An antibody Fv against a DUF4279 domain-containing protein

The starting design was an antibody Fv that met its target, a DUF4279 domain-containing protein from Archangiaceae, mainly through CDR-H3 and CDR-L1. All structures and outcomes here were predicted rather than measured, and real binding may differ.

Target: MNRRFLYCVLQGPAFSPALAAERTGLVLVDANEPGDVPPSGRYAGKALAEGSALLVLLDDDLIPGGSVLEPLRELKSALPSLRALGATQVTLSLVVAWTGDCHFSLSPGELAEIAALGLPLEVSCHPAAT

Starting design: VH: EVQLVQSGAEVKKPGASVKVSCKASGYTFTDHVIHWVRQAPGQGLEWIGGIYPGNGNAKYRQKFQGRVTMTADTSTSTVYMELSSLRSEDTAVYYCARLLVYKTLRKIIFYFDVWGQGTLVTVSS VL: DVQVTQSPSSLSASVGDRVTITCRSSQSPLFRYYKNNPSWYLHKPGKAPQLLIYEASTRASGVPDRFSGSGSGTDFTLTISSLQPEDFATYYCMQLHDGVWTFGQGTKVEIK

The two are predicted to dock like this:
């Protein structure tokens, strides 16, 4: 059975995830502020040029079997506020973990909601851990 | 009409195991988590764990970890809860319940909307 | 260590009385960073629990208008505006905190 993870990547040189969460009430994860100096990793010791965060729309490992339609509509209504808060780059990412062939489908309604966002969509498939 | 129908009452001795069934109807069985909740005499409701029939994944309250196993049979739309190494404290009415859950970008909304009729399990010498 | 405490543990009331039950948790309910609000259940001996209120204040389908819920954060209430003969039961609130579903200890509403 395939497991789906759908999230939105928010980035911008003036984008503060902490301020955005405070102003909008949105749950932002994997957050970095502009100017943060990470203690480890690729950019350790260097101030980040941009703030970034993830906005999770669907996570089958958290709540299995969820619909993508309502989270997509909620994202659509939130985008103007996020852009006003400095999210100048916004990418929708669908990750599918599979235990056989990578199969998933999007209904015409789902495709229409994704298209209405006006965002790039990235799709990746990878084998699930056993 | 959504229904959860449980197996009948059980009487067991300490150290034995019990397997309670919960048959679902009126909805797509694999779409929703089924949880198990019990009530011992004179006590409140206690959550045991839950299973997602769509992939068979189960999660258990830490107290029951190692003694409880939940399984699902999609061909019969039935979940099972097996509790082993029974003690007198395990005497209770055991309920299955369907979880409705909906995540927004700000919060999680959830509740148990449909419950089984309950199964009395009595553990006595 | 999350505790969910209801007040009172029991009460006696007459038909027509206004009844208020409170539900307090030791911490605001969170699951994977998401806030959540409690649900309320009615339970009679020999019967399954019945959903009354979810999301703190939303009545479930078929639940009479005399039942209402309110509150925020760690403090929530269930109110029965005019108690009816069928309302004598035990009431439970329920919360989710870090993957653990916790019921209050229950409030028994008895006929006076």
């Amino acid at each position: 059975m395939n497991r789906r993870f759908l999230y939105c990547v928010l980035q911008g040189p003036a984008f503060s995830p902490a301020l955005a969460a405070e102003r909008t009430g949105l749950v932002l994860v994997d957050a970095n502020e502009p100017g943060d100096v990470p203690p480890s990793g690729r950019y350790a010791g260097k101030a980040l040029a941009e703030g970034s965060a993830l906005l999770v729309l669907l996570d089958d490992d958290l709540i299995p079997g969820g619909s993508v339609l309502e989270p997509l509509r909620e994202l659509k209504s939130a985008l103007p506020s996020l852009r006003a808060l400095g999210a100048t780059q916004v990418t929708l990412s669908l990750v599918v973990a599979w235990t056989g062939d990578c199969h998933f489908s999007l209904s015409p309604g789902e495709l229409a909601e994704i298209a209405a966002l006006g965002l790039p969509l990235e799709v990746s498939c990878h084998p699930a851990a056993t | 009409e959504v229904q959860l129908v449980q197996s009948g009452a059980e009487v067991k001795k300490p150290g034995a195991s019990v397997k309670v069934s919960c048959k679902a109807s009126g909805y797509t069985f694999t779409d929703h988590v089924i949880h198990w909740v019990r009530q011992a005499p004179g006590q409140g409701l206690e959550w045991i764990g839950g299973i997602y029939p769509g992939n068979g994944n189960a999660k258990y309250r830490q107290k029951f970890q190692g003694r409880v196993t939940m399984t699902a049979d999609t061909s019969t739309s039935t979940v099972y809860m097996e509790l082993s190494s029974l003690r007198s404290e395990d005497t209770a009415v055991y309920y299955c319940a369907r979880l409705l859950v909906y995540k927004t970008l700000r919060k999680i909304i959830f509740y148990f909307d449909v419950w089984g009729q309950g199964t009395l399990v009595t553990v006595s010498s | 260590d999350v505790q969910v405490t209801q007040s009172p543990s029991s009460l006696s009331a007459s038909v027509g009385d206004r009844v208020t039950i409170t539900c307090r948790s030791s911490q605001s309910p969170l699951f994977r960073y998401y806030k959540n609000n409690p649900s309320w259940y009615l339970h009679k001996p020999g019967k399954a629990p019945q959903l009354l209120i979810y999301e703190a204040s939303t009545r479930a389908s078929g639940v009479p208008d005399r039942f209402s819920g309110s509150g925020s954060g760690t403090d929530f209430t269930l109110t029965i505006s005019s108690l009816q003969p069928e309302d004598f039961a035990t009431y439970y609130c329920m919360q989710l905190h870090d993957g653990v579903w916790t019921f209050g200890q229950g409030t028994k509403v008895e006929i006076k």

Numbering is sequential along each chain; H: and L: mark the binder's heavy and light chains, and target residues have no prefix. H:Leu105 lay among Leu26, Leu55, Leu57 and Leu75 and paired its backbone with that of Val27, while H:Arg106 formed a salt bridge with Glu74. Both chains touched the target loop running from Leu62 to Pro64.

The first design carried L:K35R, at a CDR-L1 lysine with no stable target contact. Computed binding stayed about level, leaving the starting design as the incumbent, the best so far. Arginine found no partner either.

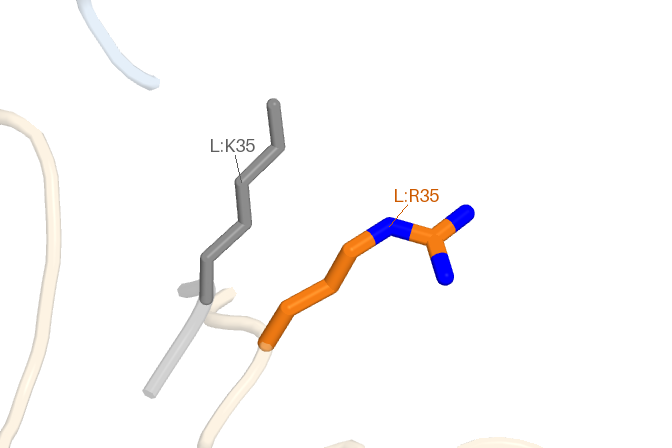
L:K35R, old side chain gray and new orange, with no target residues (blue in other close-ups) near enough to draw. These views use one predicted model apiece and draw its polar contacts as dashes; some don't hold up in repeat predictions, and the text doesn't count them.

H:N57F replaced a CDR-H2 asparagine that had no lasting contact. There was little change in computed binding, and the mutation was not kept. The ring reached Met1, apparently to little benefit.

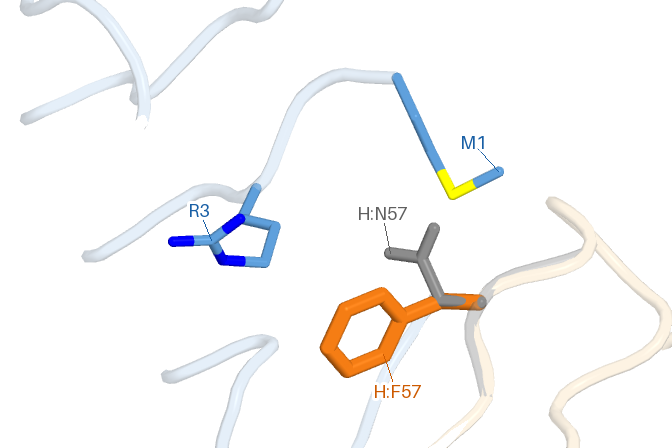
H:N57F with Met1 and Arg3, the old binder overlaid on the new pose.

H:F112L exchanged a CDR-H3 phenylalanine that did not engage the target. Computed binding went up, and this design became the incumbent. Leucine made no steady contact either, so the contacts do not explain the gain.

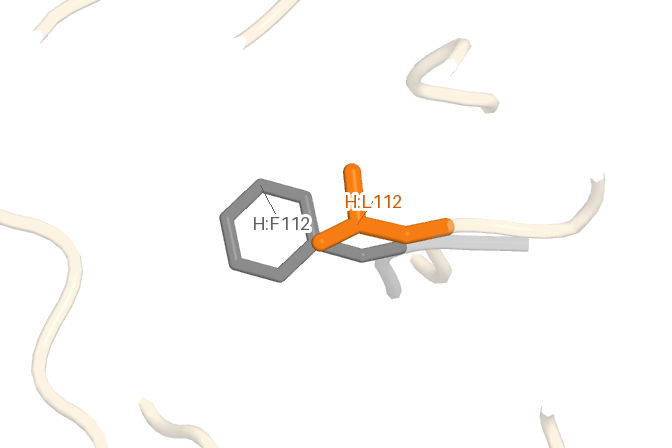
H:F112L, with no target residue near enough to draw.

H:V101F enlarged a CDR-H3 valine that rested against Ile63. Computed binding fell sharply, and valine stayed. The complex could no longer be modelled with confidence, perhaps because the ring was too bulky to fit against the target loop.

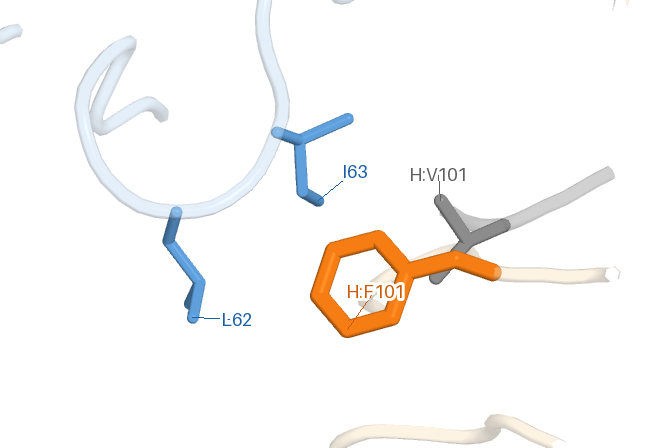
H:V101F beside Leu62 and Ile63.

H:K103Y changed a CDR-H3 lysine that lay against Val56 and hydrogen-bonded to its backbone. Computed binding went far down, and the incumbent stood. Tyrosine touched Leu58 and Gly66 instead, while H:Tyr52 gained Gly65 and L:Tyr33 gained Val56. This packing probably could not replace the lysine's bond to the target strand.

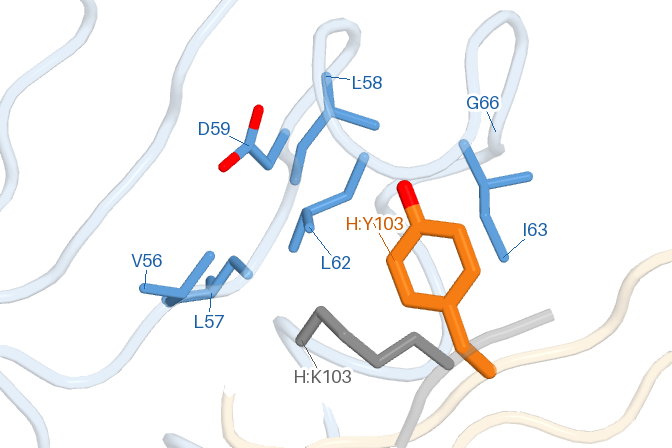
H:K103Y with nearby residues including Val56, Leu58 and Gly66.

The next design combined H:G54L, at a CDR-H2 glycine that grazed Met1, with L:Y34F, at a CDR-L1 tyrosine touching Val27 and Leu62. Computed binding went down, and neither was retained. H:Leu54 had no stable partner, and L:Phe34 kept only Leu62. Despite new contacts elsewhere, H:Lys103 lost its bond to Val56 and L:Arg32 left Leu62. These losses may explain the decline, but neither mutation was tested alone.

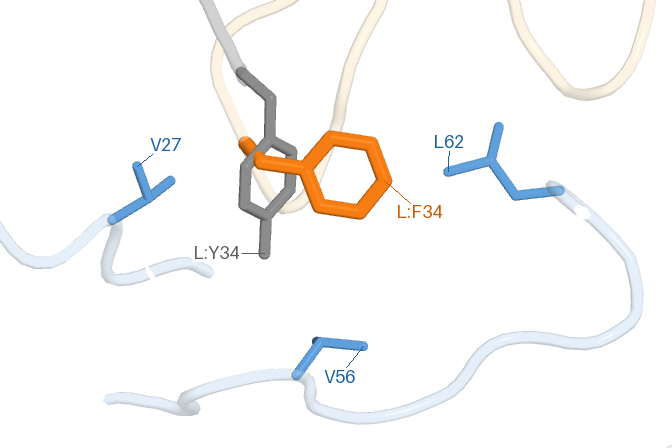
L:Y34F with Val27, Val56 and Leu62.

H:R106K altered the CDR-H3 arginine that paired with Glu74, bonded to the Thr24 backbone and lay along Gly25 and Leu26. Computed binding held roughly steady, and arginine remained. Lysine preserved everything except the salt bridge, suggesting that the bridge contributed little.

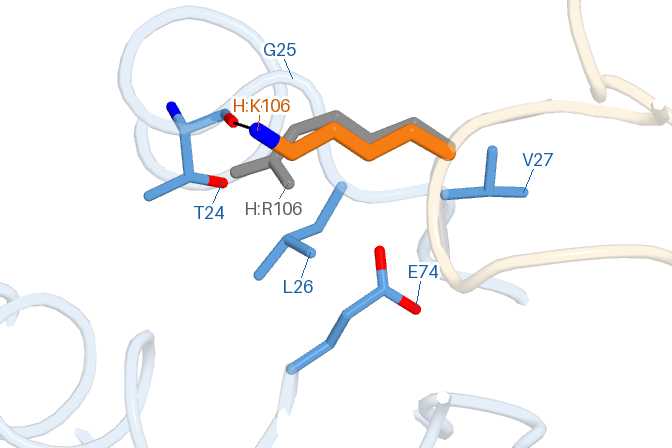
H:R106K with Thr24, Gly25, Leu26, Val27 and Glu74.

L:R32L removed the charge from a CDR-L1 residue that leaned on Leu62. Computed binding rose, giving a new incumbent. Leucine itself only brushed Phe5, but the Fv shifted on the target. H:Val33 and H:Tyr52 met Ile63, and H:Asn55 bonded to the Pro64 backbone. In exchange, H:Tyr52 left Pro64, H:Ile108 left Ile63 and the Glu74 salt bridge opened. The benefit probably came from this reseating more than from leucine's own contact.

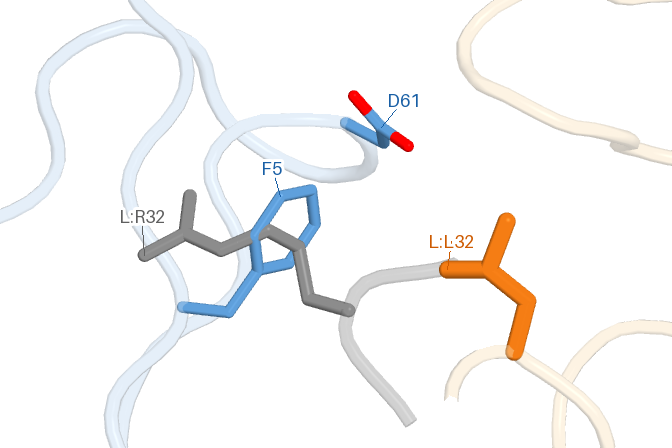
L:R32L with Phe5 and Asp61, the old binder overlaid on the new pose.

H:L105V and L:G99Y came together. The leucine touched Leu26, Glu74 and Leu75 and paired with the Val27 backbone; the CDR-L3 glycine bonded through its backbone to Asp61. Computed binding dropped steeply, and both were discarded. No reliable pose emerged. A shorter, beta-branched valine might underfill the hydrophobic patch, or tyrosine might crowd Asp61.

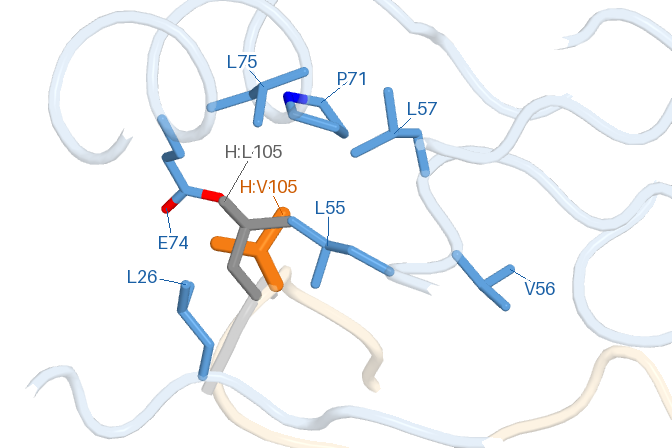
H:L105V with surrounding residues including Leu26, Leu57, Glu74 and Leu75.

H:Y52I and L:Y33W replaced two tyrosines, one in CDR-H2 against Ile63 and one in CDR-L1 against Val29 and Asp30. A large fall in computed binding left the incumbent in place. The Fv's position became uncertain, so no new contacts could be read, although the indole's bulk or isoleucine's branching may have fitted poorly.

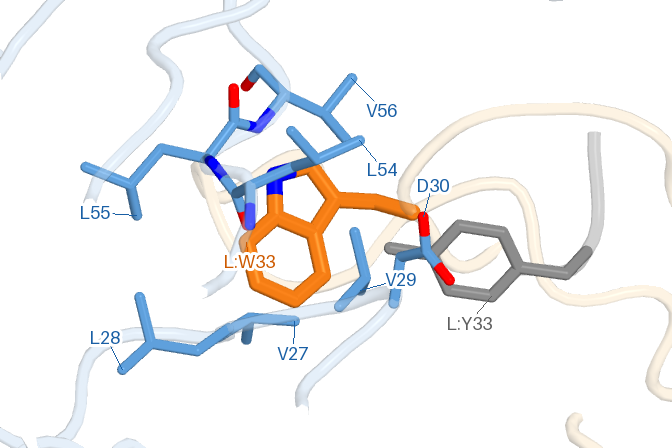
L:Y33W near Val29, Asp30 and Val56, the variant overlaid on the earlier pose.

H:Y52M and L:Y33K replaced the same tyrosines, with the same partners. Computed binding went up, and both mutations entered the incumbent. Methionine merely skimmed Pro64, whereas lysine hydrogen-bonded to Tyr7, lay against Val56 and formed a salt bridge with Asp59, which L:Lys35 gave up. L:Tyr34 moved from Val29 to Asp59, L:Trp101 bonded to the Asp61 backbone, and H:Ile108 lost Val56. Lysine plausibly suited this mixed surface, offering a hydrocarbon stem to valine and a charged tip to the polar groups, but its share of the gain was not isolated.

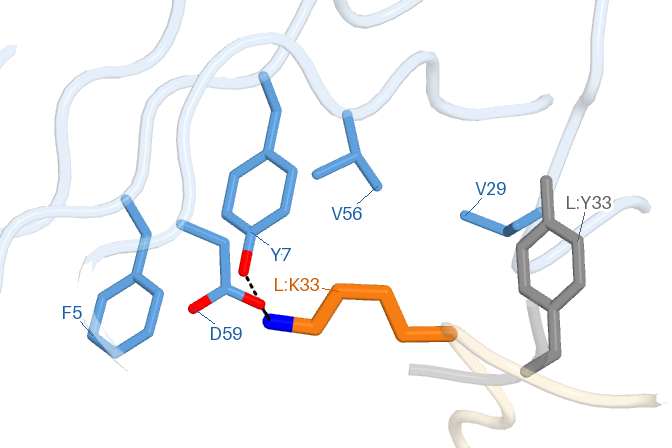
L:Y33K with Tyr7, Val56 and Asp59, the old binder overlaid on the new pose.

L:K33Y restored tyrosine at the position now touching Tyr7, Val56 and Asp59, alongside L:V100P at a CDR-L3 valine without a steady partner. Computed binding went down heavily, and the pair was rejected. The pose moved, tyrosine only grazed Val27, and proline made no lasting contact. The Glu74 salt bridge returned, but H:Val33 lost Ile63 and H:Asn55 lost its bonds to Pro64 and Gly65. Either removing the lysine or constraining CDR-L3 with proline could have unseated the Fv.

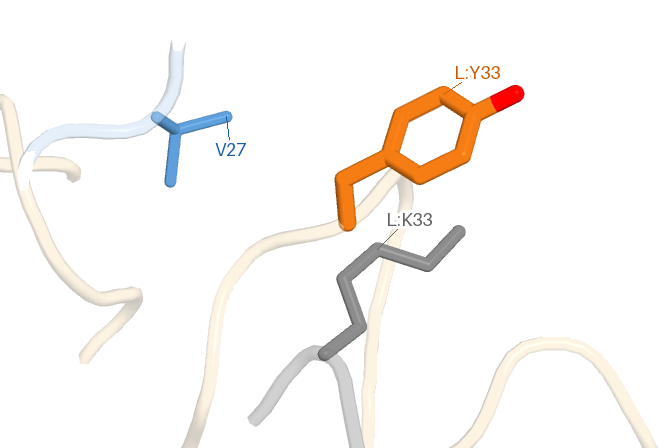
L:K33Y with Val27, the old binder overlaid on the new pose.

H:A58H enlarged a CDR-H2 alanine in glancing contact with Met1. Computed binding scarcely moved, so alanine stayed. Histidine touched Met1 just as lightly, consistent with a peripheral position.

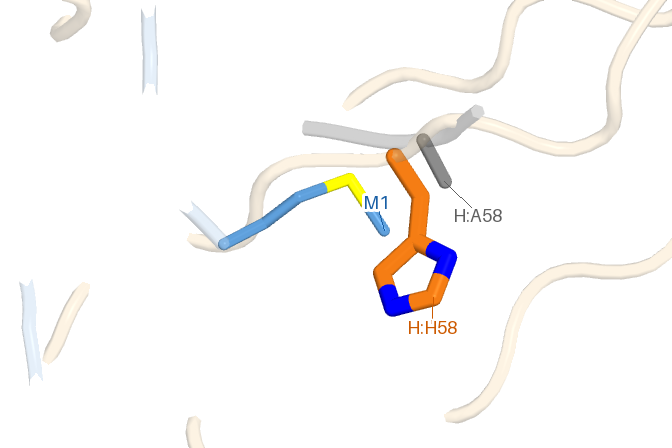
H:A58H beside Met1.

H:N55S shortened the CDR-H2 asparagine bonded to the Pro64 and Gly65 backbone, while H:L99P replaced a CDR-H3 leucine that brushed Leu62. Computed binding fell far below the incumbent's, and neither was kept. Neither new residue held a contact, and L:Lys33 lost Tyr7, Val56 and Asp59, bonding through its backbone to Asp30 instead. Serine may have been too short to reach the loop, or proline may have distorted CDR-H3.

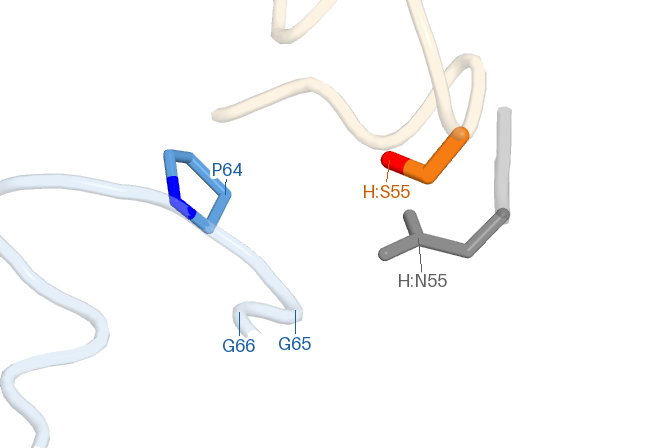
H:N55S with Pro64, Gly65 and Gly66.

L:K33R and L:Y34E changed adjacent CDR-L1 residues: the lysine engaging Tyr7, Val56 and Asp59, and the tyrosine hydrogen-bonded to Asp59. Computed binding went down by a wide margin, and the incumbent held. Arginine kept only the salt bridge, glutamate lightly touched Val27 and Val29, and L:Trp101 lost its bond to Asp61. Asp59 may have repelled the glutamate, and arginine's broad head may have fitted less well than lysine's compact one.

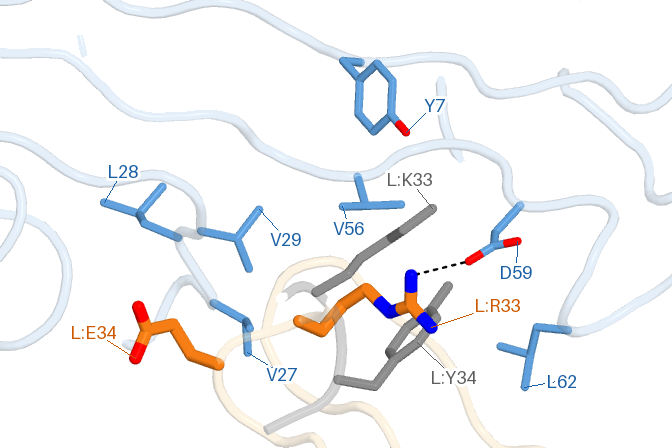
L:K33R and L:Y34E with residues including Tyr7, Val27, Val29, Val56 and Asp59.

The best design overall carried H:Y52M, H:F112L, L:R32L and L:Y33K. Its computed binding was far above that of the starting design, and its interface was predicted with confidence.

Final design: VH: EVQLVQSGAEVKKPGASVKVSCKASGYTFTDHVIHWVRQAPGQGLEWIGGIMPGNGNAKYRQKFQGRVTMTADTSTSTVYMELSSLRSEDTAVYYCARLLVYKTLRKIIFYLDVWGQGTLVTVSS VL: DVQVTQSPSSLSASVGDRVTITCRSSQSPLFLKYKNNPSWYLHKPGKAPQLLIYEASTRASGVPDRFSGSGSGTDFTLTISSLQPEDFATYYCMQLHDGVWTFGQGTKVEIK

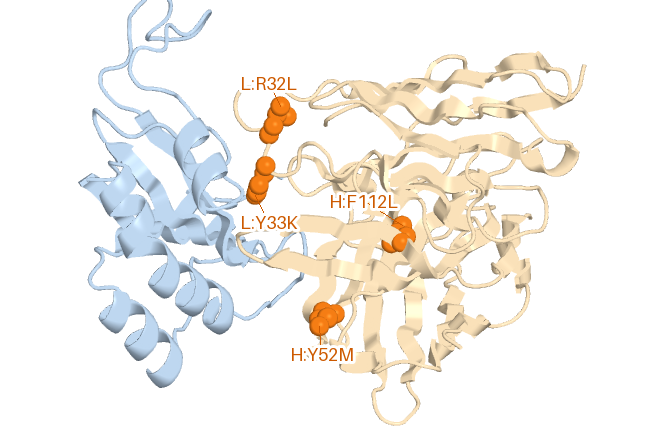
The final complex, target pale blue and binder pale orange, with side chains that differ from the start as orange spheres.

Against this target, the predictions favored compact hydrophobic packing combined with hydrogen bonds to the target backbone. In CDR-H3, that meant leucine at H:105 against Leu26, Leu57 and Leu75, a small valine at H:101 against Leu62 and Ile63, and lysine at H:103 reaching the Val56 backbone. Either arginine or lysine served at H:106. Leucines at H:112 and L:32 were favored despite little direct contact.

On evidence from paired mutations only, the predictions also favored H:Asn55 bonding to Pro64 and Gly65, L:Lys33 and L:Tyr34 facing Asp59, and L:Gly99 beside Asp61; the same caution applies to H:Leu105. They disfavored the aromatic replacements at H:101 and H:103 and, less certainly, proline at H:99 or L:100, a large ring at L:33 and an acid at L:34. Added bulk near Met1 brought no predicted benefit.